Client: The target is a DUF3846 domain-containing protein from Streptomyces.

Target sequence: MTTEQKNNHALILRTNGEFEIIDWPASGTLETLRTAIGCDYVQAVNISPRLTIWMDEDGTGKHVNHAATMLHVIHADLIGHHHGTAVITSGPDGEGTTQGLTQDDVTGLAAFFLTFTGARIPSQRTK

Starting binder: QEFIFLKAVNVDVVNGKISGTLRPIEDEDEEEPVYNLPASEKALENLKEDADEFKKFAERHGNDPRLVKRVKRMERDIKDFEEYLKQQ

The predicted pose of the binder on its target:
Amino acid sequence: MTTEQKNNHALILRTNGEFEIIDWPASGTLETLRTAIGCDYVQAVNISPRLTIWMDEDGTGKHVNHAATMLHVIHADLIGHHHGTAVITSGPDGEGTTQGLTQDDVTGLAAFFLTFTGARIPSQRTK
Amino acid sequence: QEFIFLKAVNVDVVNGKISGTLRPIEDEDEEEPVYNLPASEKALENLKEDADEFKKFAERHGNDPRLVKRVKRMERDIKDFEEYLKQQ
């Protein structure tokens, strides 16, 4: 059975360390970002072809976002820190439209965060 | 230049929705929590790509021993993930 996946997710990274999936809608994505981040003006950084980080353009008065900072510095040089709530999406398609994450993208990011802890994915299930 | 590395705790997967908390890594975090992530070859491929970027990052920063230690942990966990997929 072939599993088809849509690009209808985004990942919120909050300054207190909480992360969660939100919907990435077919339209109105700027308002989705403004609401999730809590700001009027957003900025985007394409840190790889698969990953874009969205943040408050004027966010230096907010708490540091260590998770967003860590994700960015791994893929690209960064001077300083990111601040405030961040939203992770995929990169733009061939027409320049920002794509949402698939379920596999989210699973891969969650697994990536777990590998820093030494946590193990189950290797011994009932056969 | 100073990096704060985080670990995931309290990961919850409900109806395909993943959430959790990232906390700074503590030296005595020896627990190995088990998470029922929906495994797939594509997710593993993405994880390998991101781990490779982290390895390159460590090399660009002079193979700092703390970074190299994390690279080795990631390589071990990726190997475990591969074995899990083979058993499905």

Consultant: All structures and binding effects here are predicted, not measured.

Client: What does A43Y do?

Consultant: It is predicted to weaken binding greatly. Ala43, in the binder's first helix, rests against target Thr107. With tyrosine, no reliable bound arrangement emerges, suggesting too little room for a ring.

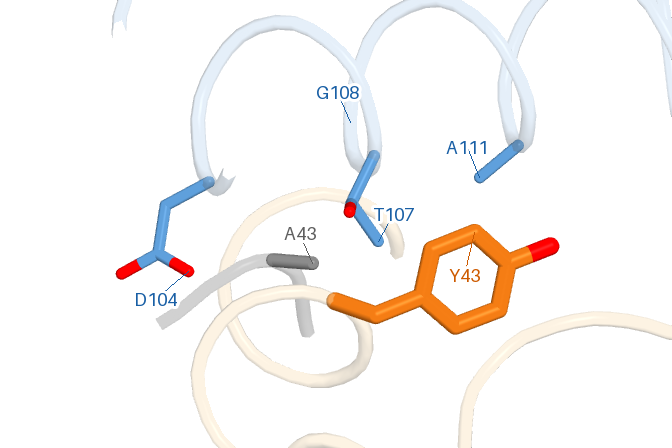
A43Y near target Asp104, Thr107, Gly108 and Ala111, with the old side chain gray, the new orange and target residues blue. The close-ups each come from a single predicted structure, whose polar contacts are dashed; the text follows the consensus of the predictions, so the two can differ.

Client: And I4V?

Consultant: The predicted effect is neutral. Valine, one carbon smaller, preserves this first-strand position's contact with target His66. The starting sequence remains the working design.

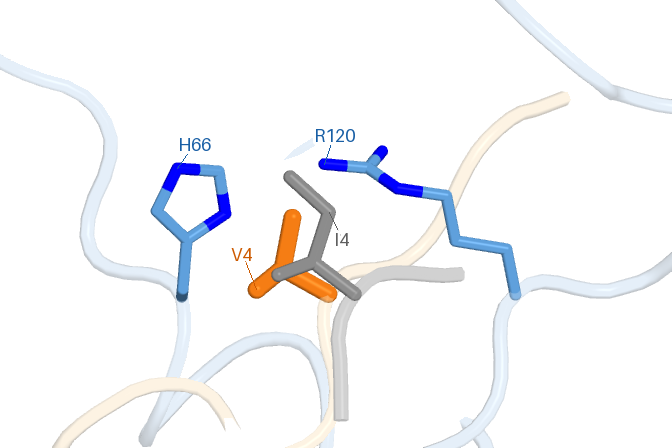
I4V beside target His66 and Arg120.

Client: What about V34T/P38K/R76M?

Consultant: Together they perform about the same in silico. Binder loop positions 34 and 38 at most graze the target, and helix position 76 has no lasting contact before or after, which may explain the tolerance.

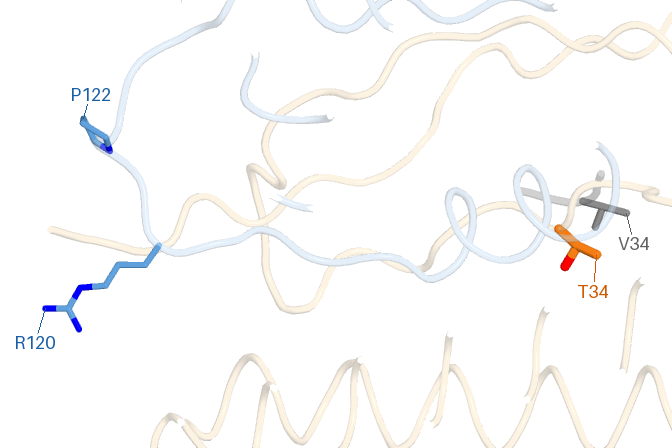
V34T near target Arg120 and Pro122.

Client: How does A43S fare?

Consultant: It outperforms the working design in silico and is kept. Serine retains the contact with target Thr107 and adds Asp104; a small polar group plausibly suits these polar neighbours. The binder's Gln1 and Glu2 also gain hydrogen bonds to target Arg120 and Ile121, respectively.

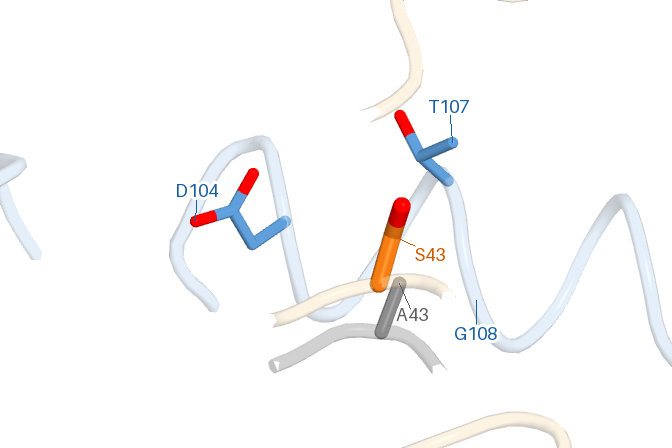
A43S with target Asp104, Thr107 and Gly108.

Client: What happens with F3M?

Consultant: This variant is expected to be a weaker binder. Phe3, in the first strand, lies against target Ala119, whereas flexible methionine finds no stable partner. The binder shifts, and its first two residues lose their hydrogen bonds to the target.

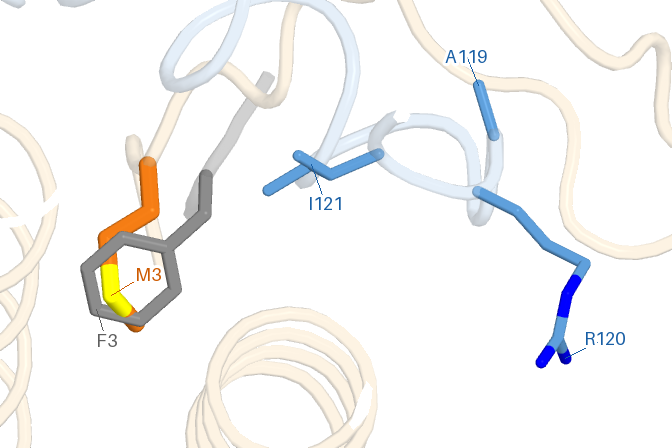
F3M near target Ala119, Arg120 and Ile121.

Client: And E2G?

Consultant: The predicted effect is negative. Binder Glu2 pairs backbone to backbone with target Ile121. Glycine bonds to Arg120 instead, while binder Gln1 loses its own bond there. Glycine's flexibility may loosen the strand's end.

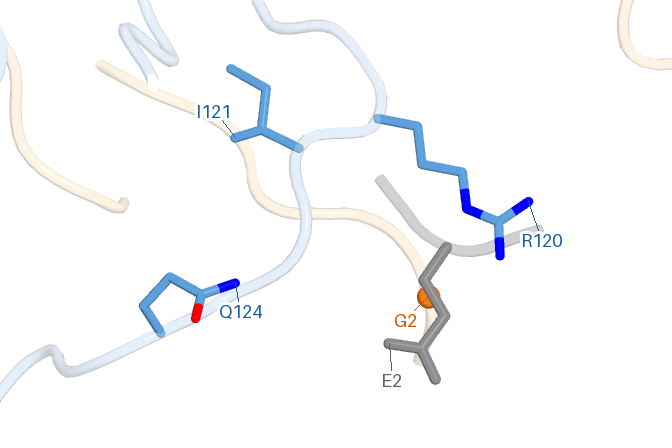
E2G near target Arg120, Ile121 and Gln124.

Client: What does F5V do?

Consultant: It underperforms in silico. The binder's Phe5 reaches from the first strand to target Phe116 and Gly118. Valine appears too short to hold either, and the hydrogen bonds from binder Gln1 and Glu2 disappear too.

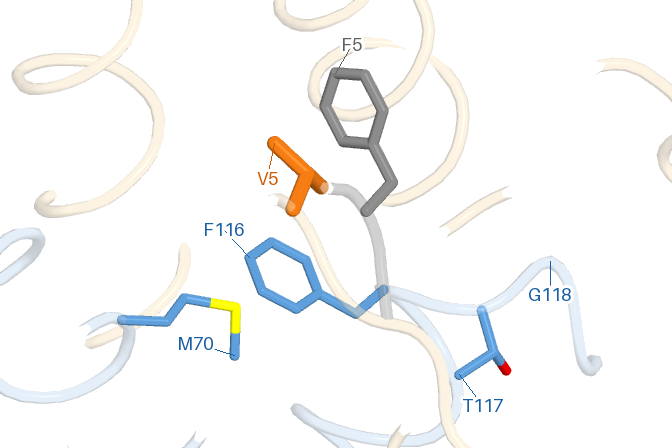
F5V with target Met70, Phe116, Thr117 and Gly118.

Client: How about R70V?

Consultant: It is predicted to weaken binding. Both residues touch target Phe116 from the binder's second helix, so that contact doesn't explain it. Valine suits helices poorly and might disturb the fold; binder Gln1 and Glu2 again lose their bonds.

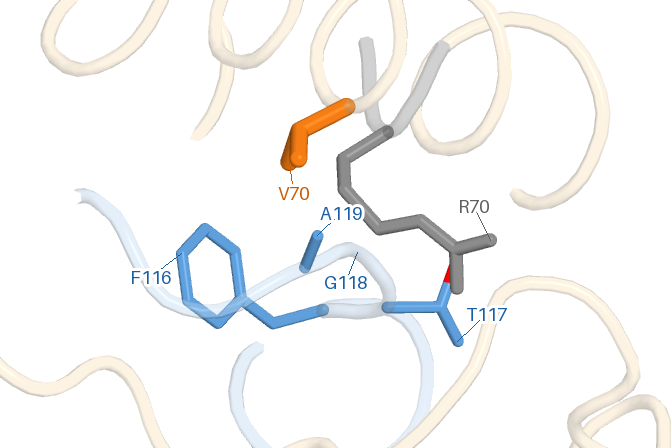
R70V near target Phe116, Thr117, Gly118 and Ala119.

Client: And L6F?

Consultant: This is expected to be a stronger binder, and it becomes the working design. Leu6, in the first strand, touches target His66 and Ala67 and bonds to Thr117 through its backbone. Phenylalanine keeps His66 and reaches Met70. Aromatic packing against histidine and methionine may outweigh the contacts given up.

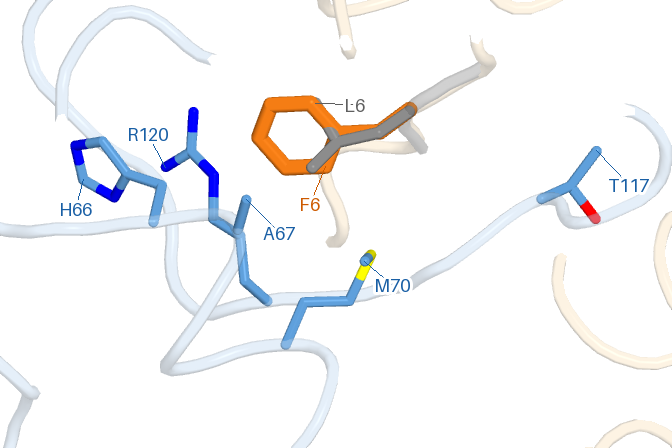
L6F with target His66, Ala67, Met70, Thr117 and Arg120.

Client: What about E2N?

Consultant: Predicted binding is essentially unchanged. Asparagine leans on target Pro122, as glutamate does in the working design, so the negative charge seems dispensable.

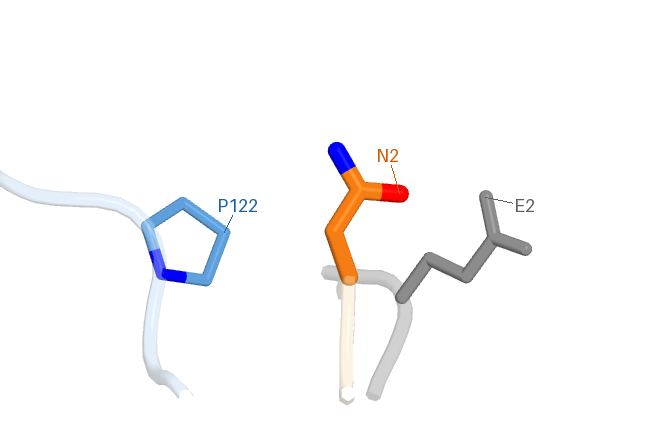
E2N beside target Pro122.

Client: And E30D?

Consultant: It makes no real difference in silico. This binder loop position keeps its charge, and neither residue engages the target consistently.

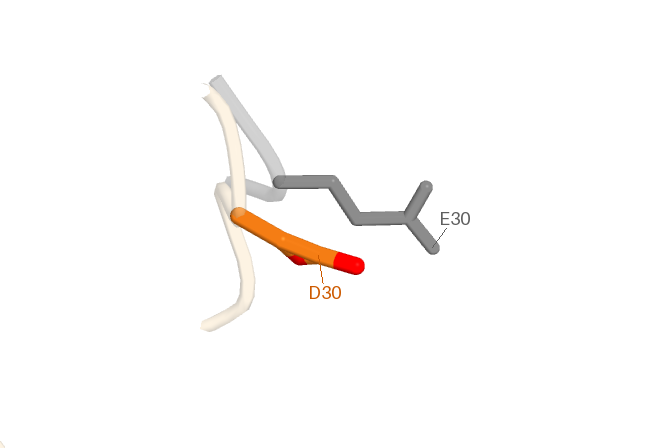
E30D, with no target residue close enough to draw.

Client: How does I18L fare?

Consultant: The predicted effect is negative. Ile18, in the binder's third strand, pairs with target Ile21's backbone and touches Val106 and Ala110. Leucine keeps all that and adds packing with Phe19 and Ile21, but binder Gly16 loses its hydrogen bond to target Gln103. The different branching may displace the adjoining loop.

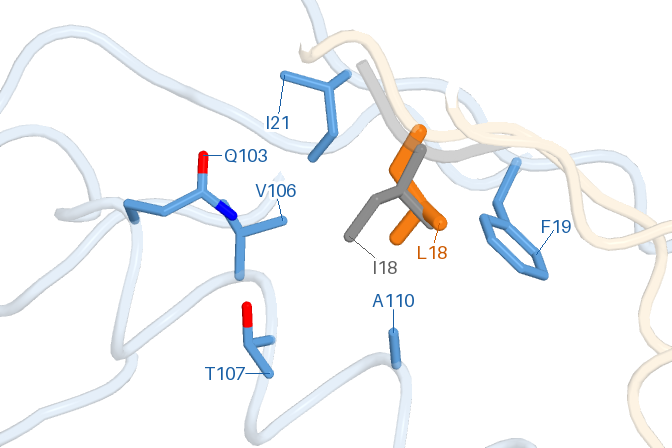
I18L among target Phe19, Ile21, Gln103, Val106, Thr107 and Ala110.

Client: What does F3Q do?

Consultant: It underperforms the working design in silico. Glutamine trades target Ala119 for Val73, and binder Phe57 also loses Ala119. Taken with methionine's result, this suggests that the ring matters here.

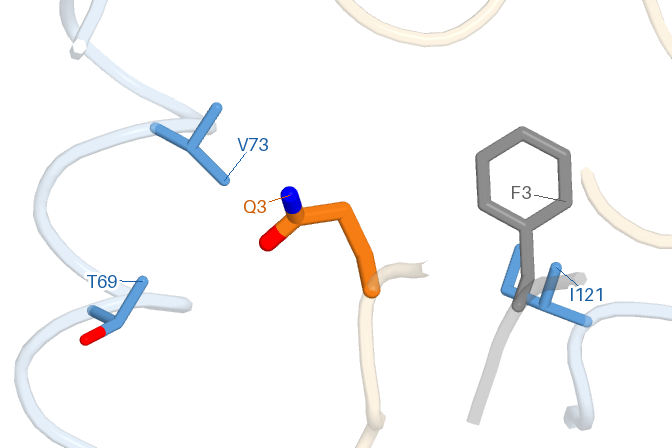
F3Q near target Thr69, Val73 and Ile121, with the old binder overlaid on the new pose.

Client: And L47F?

Consultant: It is predicted to strengthen binding and carries forward. From the first helix, Leu47 touches target Ala111 and Phe112; phenylalanine also reaches Thr115, probably covering this largely nonpolar patch better. Binder Pro38, Asn46 and Asp50 gain hydrogen bonds to target Thr107, Asp104 and His75, respectively.

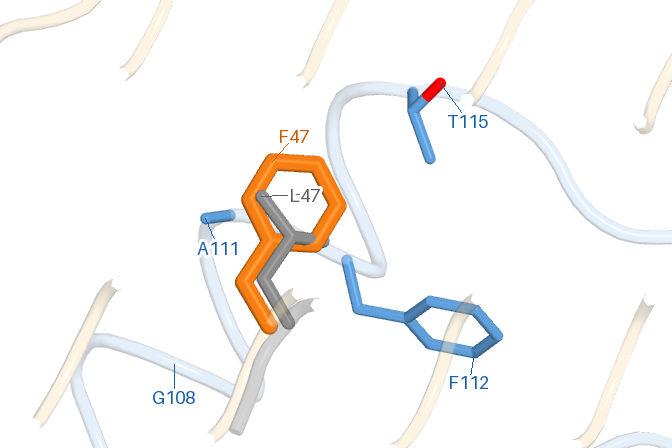
L47F with target Gly108, Ala111, Phe112 and Thr115.

Client: What about K17R?

Consultant: This variant is expected to be a much weaker binder. Arginine preserves the third strand's salt bridge to target Asp23 but drops lysine's packing on Ile21. Binder Ala8 also loses target Phe19 and Phe113. So conservative a change doesn't readily explain the size of the effect.

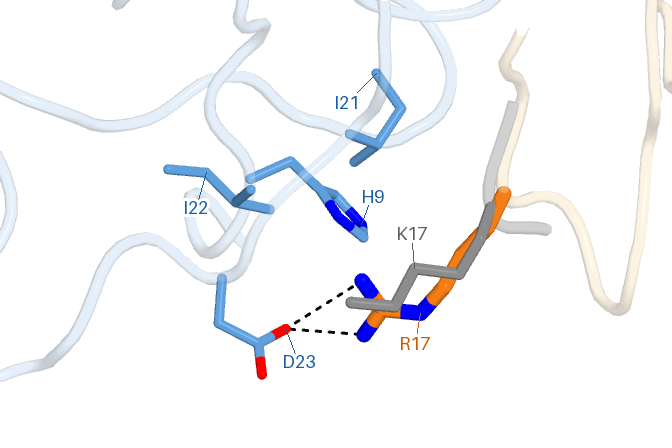
K17R near target His9, Ile21, Ile22 and Asp23.

Client: And N46A?

Consultant: The predicted effect is strongly negative. Asn46, in the first helix, rests on target Arg50 and hydrogen-bonds to Asp105 and the backbone of Asp104. Alanine has no amide and only brushes these residues, so a polar anchor is probably lost.

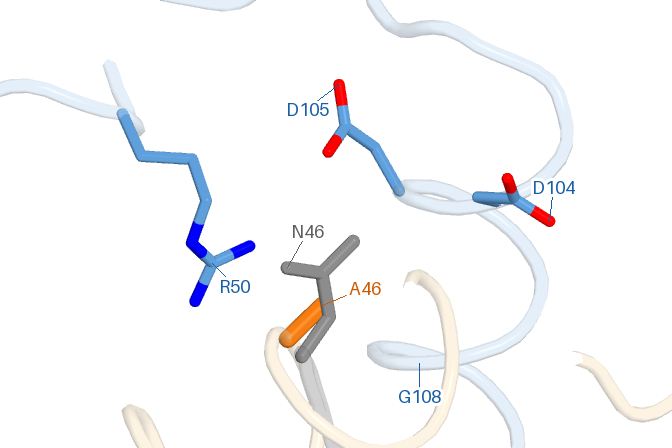
N46A with target Arg50, Asp104, Asp105 and Gly108.

Client: How does I18V do?

Consultant: It underperforms in silico. The shorter valine touches target Phe19 and Ile21 but loses Val106 and Ala110. Binder residues 2, 6 and 8 also lose backbone bonds to the target, suggesting that the whole first strand sits less well.

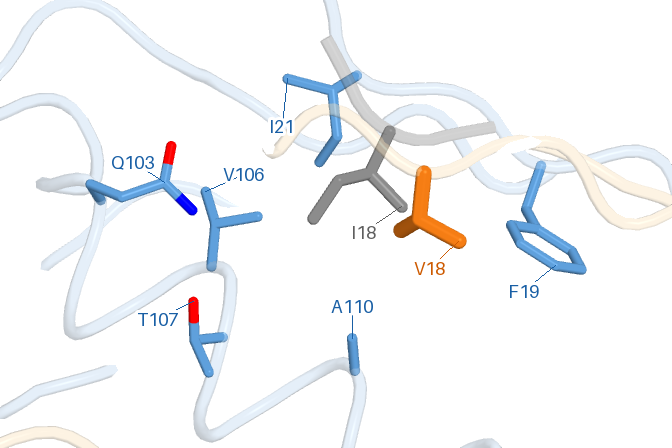
I18V among target Phe19, Ile21, Gln103, Val106, Thr107 and Ala110.

Client: What happens with N15D?

Consultant: It is predicted to weaken binding. Asn15, in a binder loop, has no persistent target contact, and aspartate merely skims target Gln103. The contacts offer no clear reason.

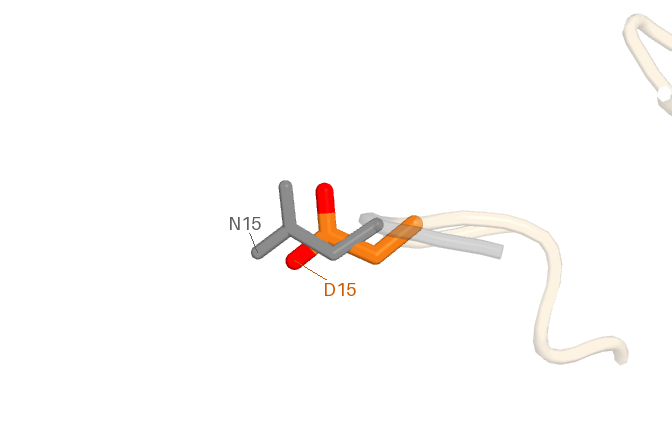
N15D, with no target residue near enough to show.

Client: And K17R/I18V/P24I?

Consultant: The combination outperforms the working design in silico and is adopted. In the third strand, Arg17 holds both target Ile21 and Asp23, while Val18 touches Phe19, Ile21 and Ala110. Ile24 reaches target His66, where proline had no regular contact. K17R and I18V each underperform alone, so context evidently matters, but no variant isolates P24I, and no single change can be credited.

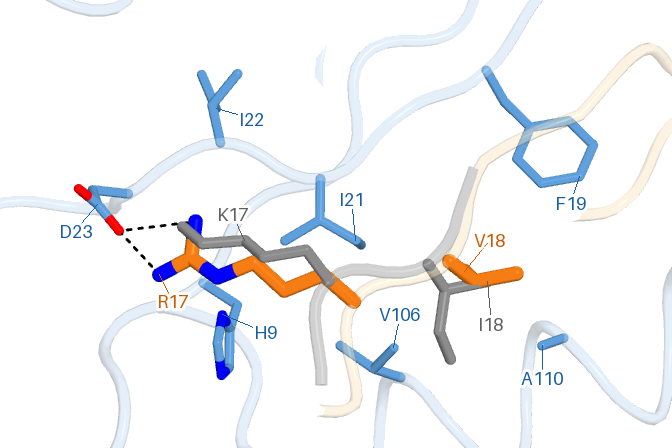
I18V and K17R with target His9, Phe19, Ile21, Ile22, Asp23, Val106 and Ala110.

Client: Which design is best overall?

Consultant: That one, carrying L6F/K17R/I18V/P24I/A43S/L47F. It is expected to be a much stronger binder than the start, and its interface is modelled with confidence.

Final sequence: QEFIFFKAVNVDVVNGRVSGTLRIIEDEDEEEPVYNLPASEKSLENFKEDADEFKKFAERHGNDPRLVKRVKRMERDIKDFEEYLKQQ

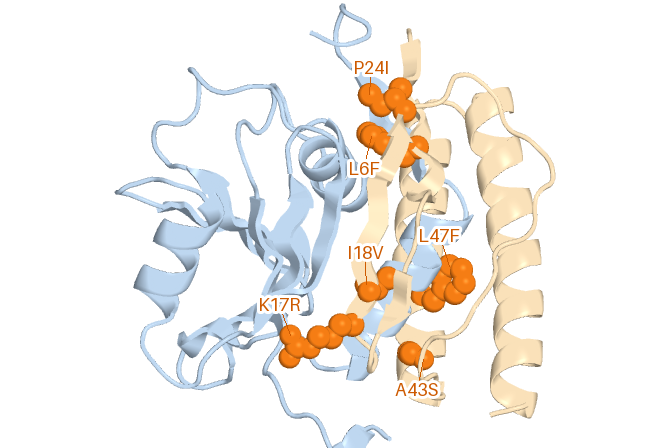
The final complex, with the target pale blue, the binder pale orange and changed side chains as orange spheres.

Client: What does this target want from a binder?

Consultant: The predictions favor backbone pairing along two stretches of the target: Thr117 to Ile121 with the binder's first strand, and Gly17 to Ile21 with its third. They favor phenylalanine at binder positions 3 and 5, beside target Ala119 and Gly118; at 6, against His66 and Met70; and at 47, against Ala111, Phe112 and Thr115. Near target Asp104 and Asp105, they prefer a small serine at binder position 43 and a hydrogen-bonding asparagine at 46.

Binder positions 17, 18 and 24 are best judged together: the favored set has a positive charge facing target Asp23, followed by two branched nonpolar residues. The predictions argue against bulk at binder position 43, glycine at 2, losing the rings at 3 or 5, removing the amide at 46, valine at 70, aspartate at 15, and changing 17 or 18 alone.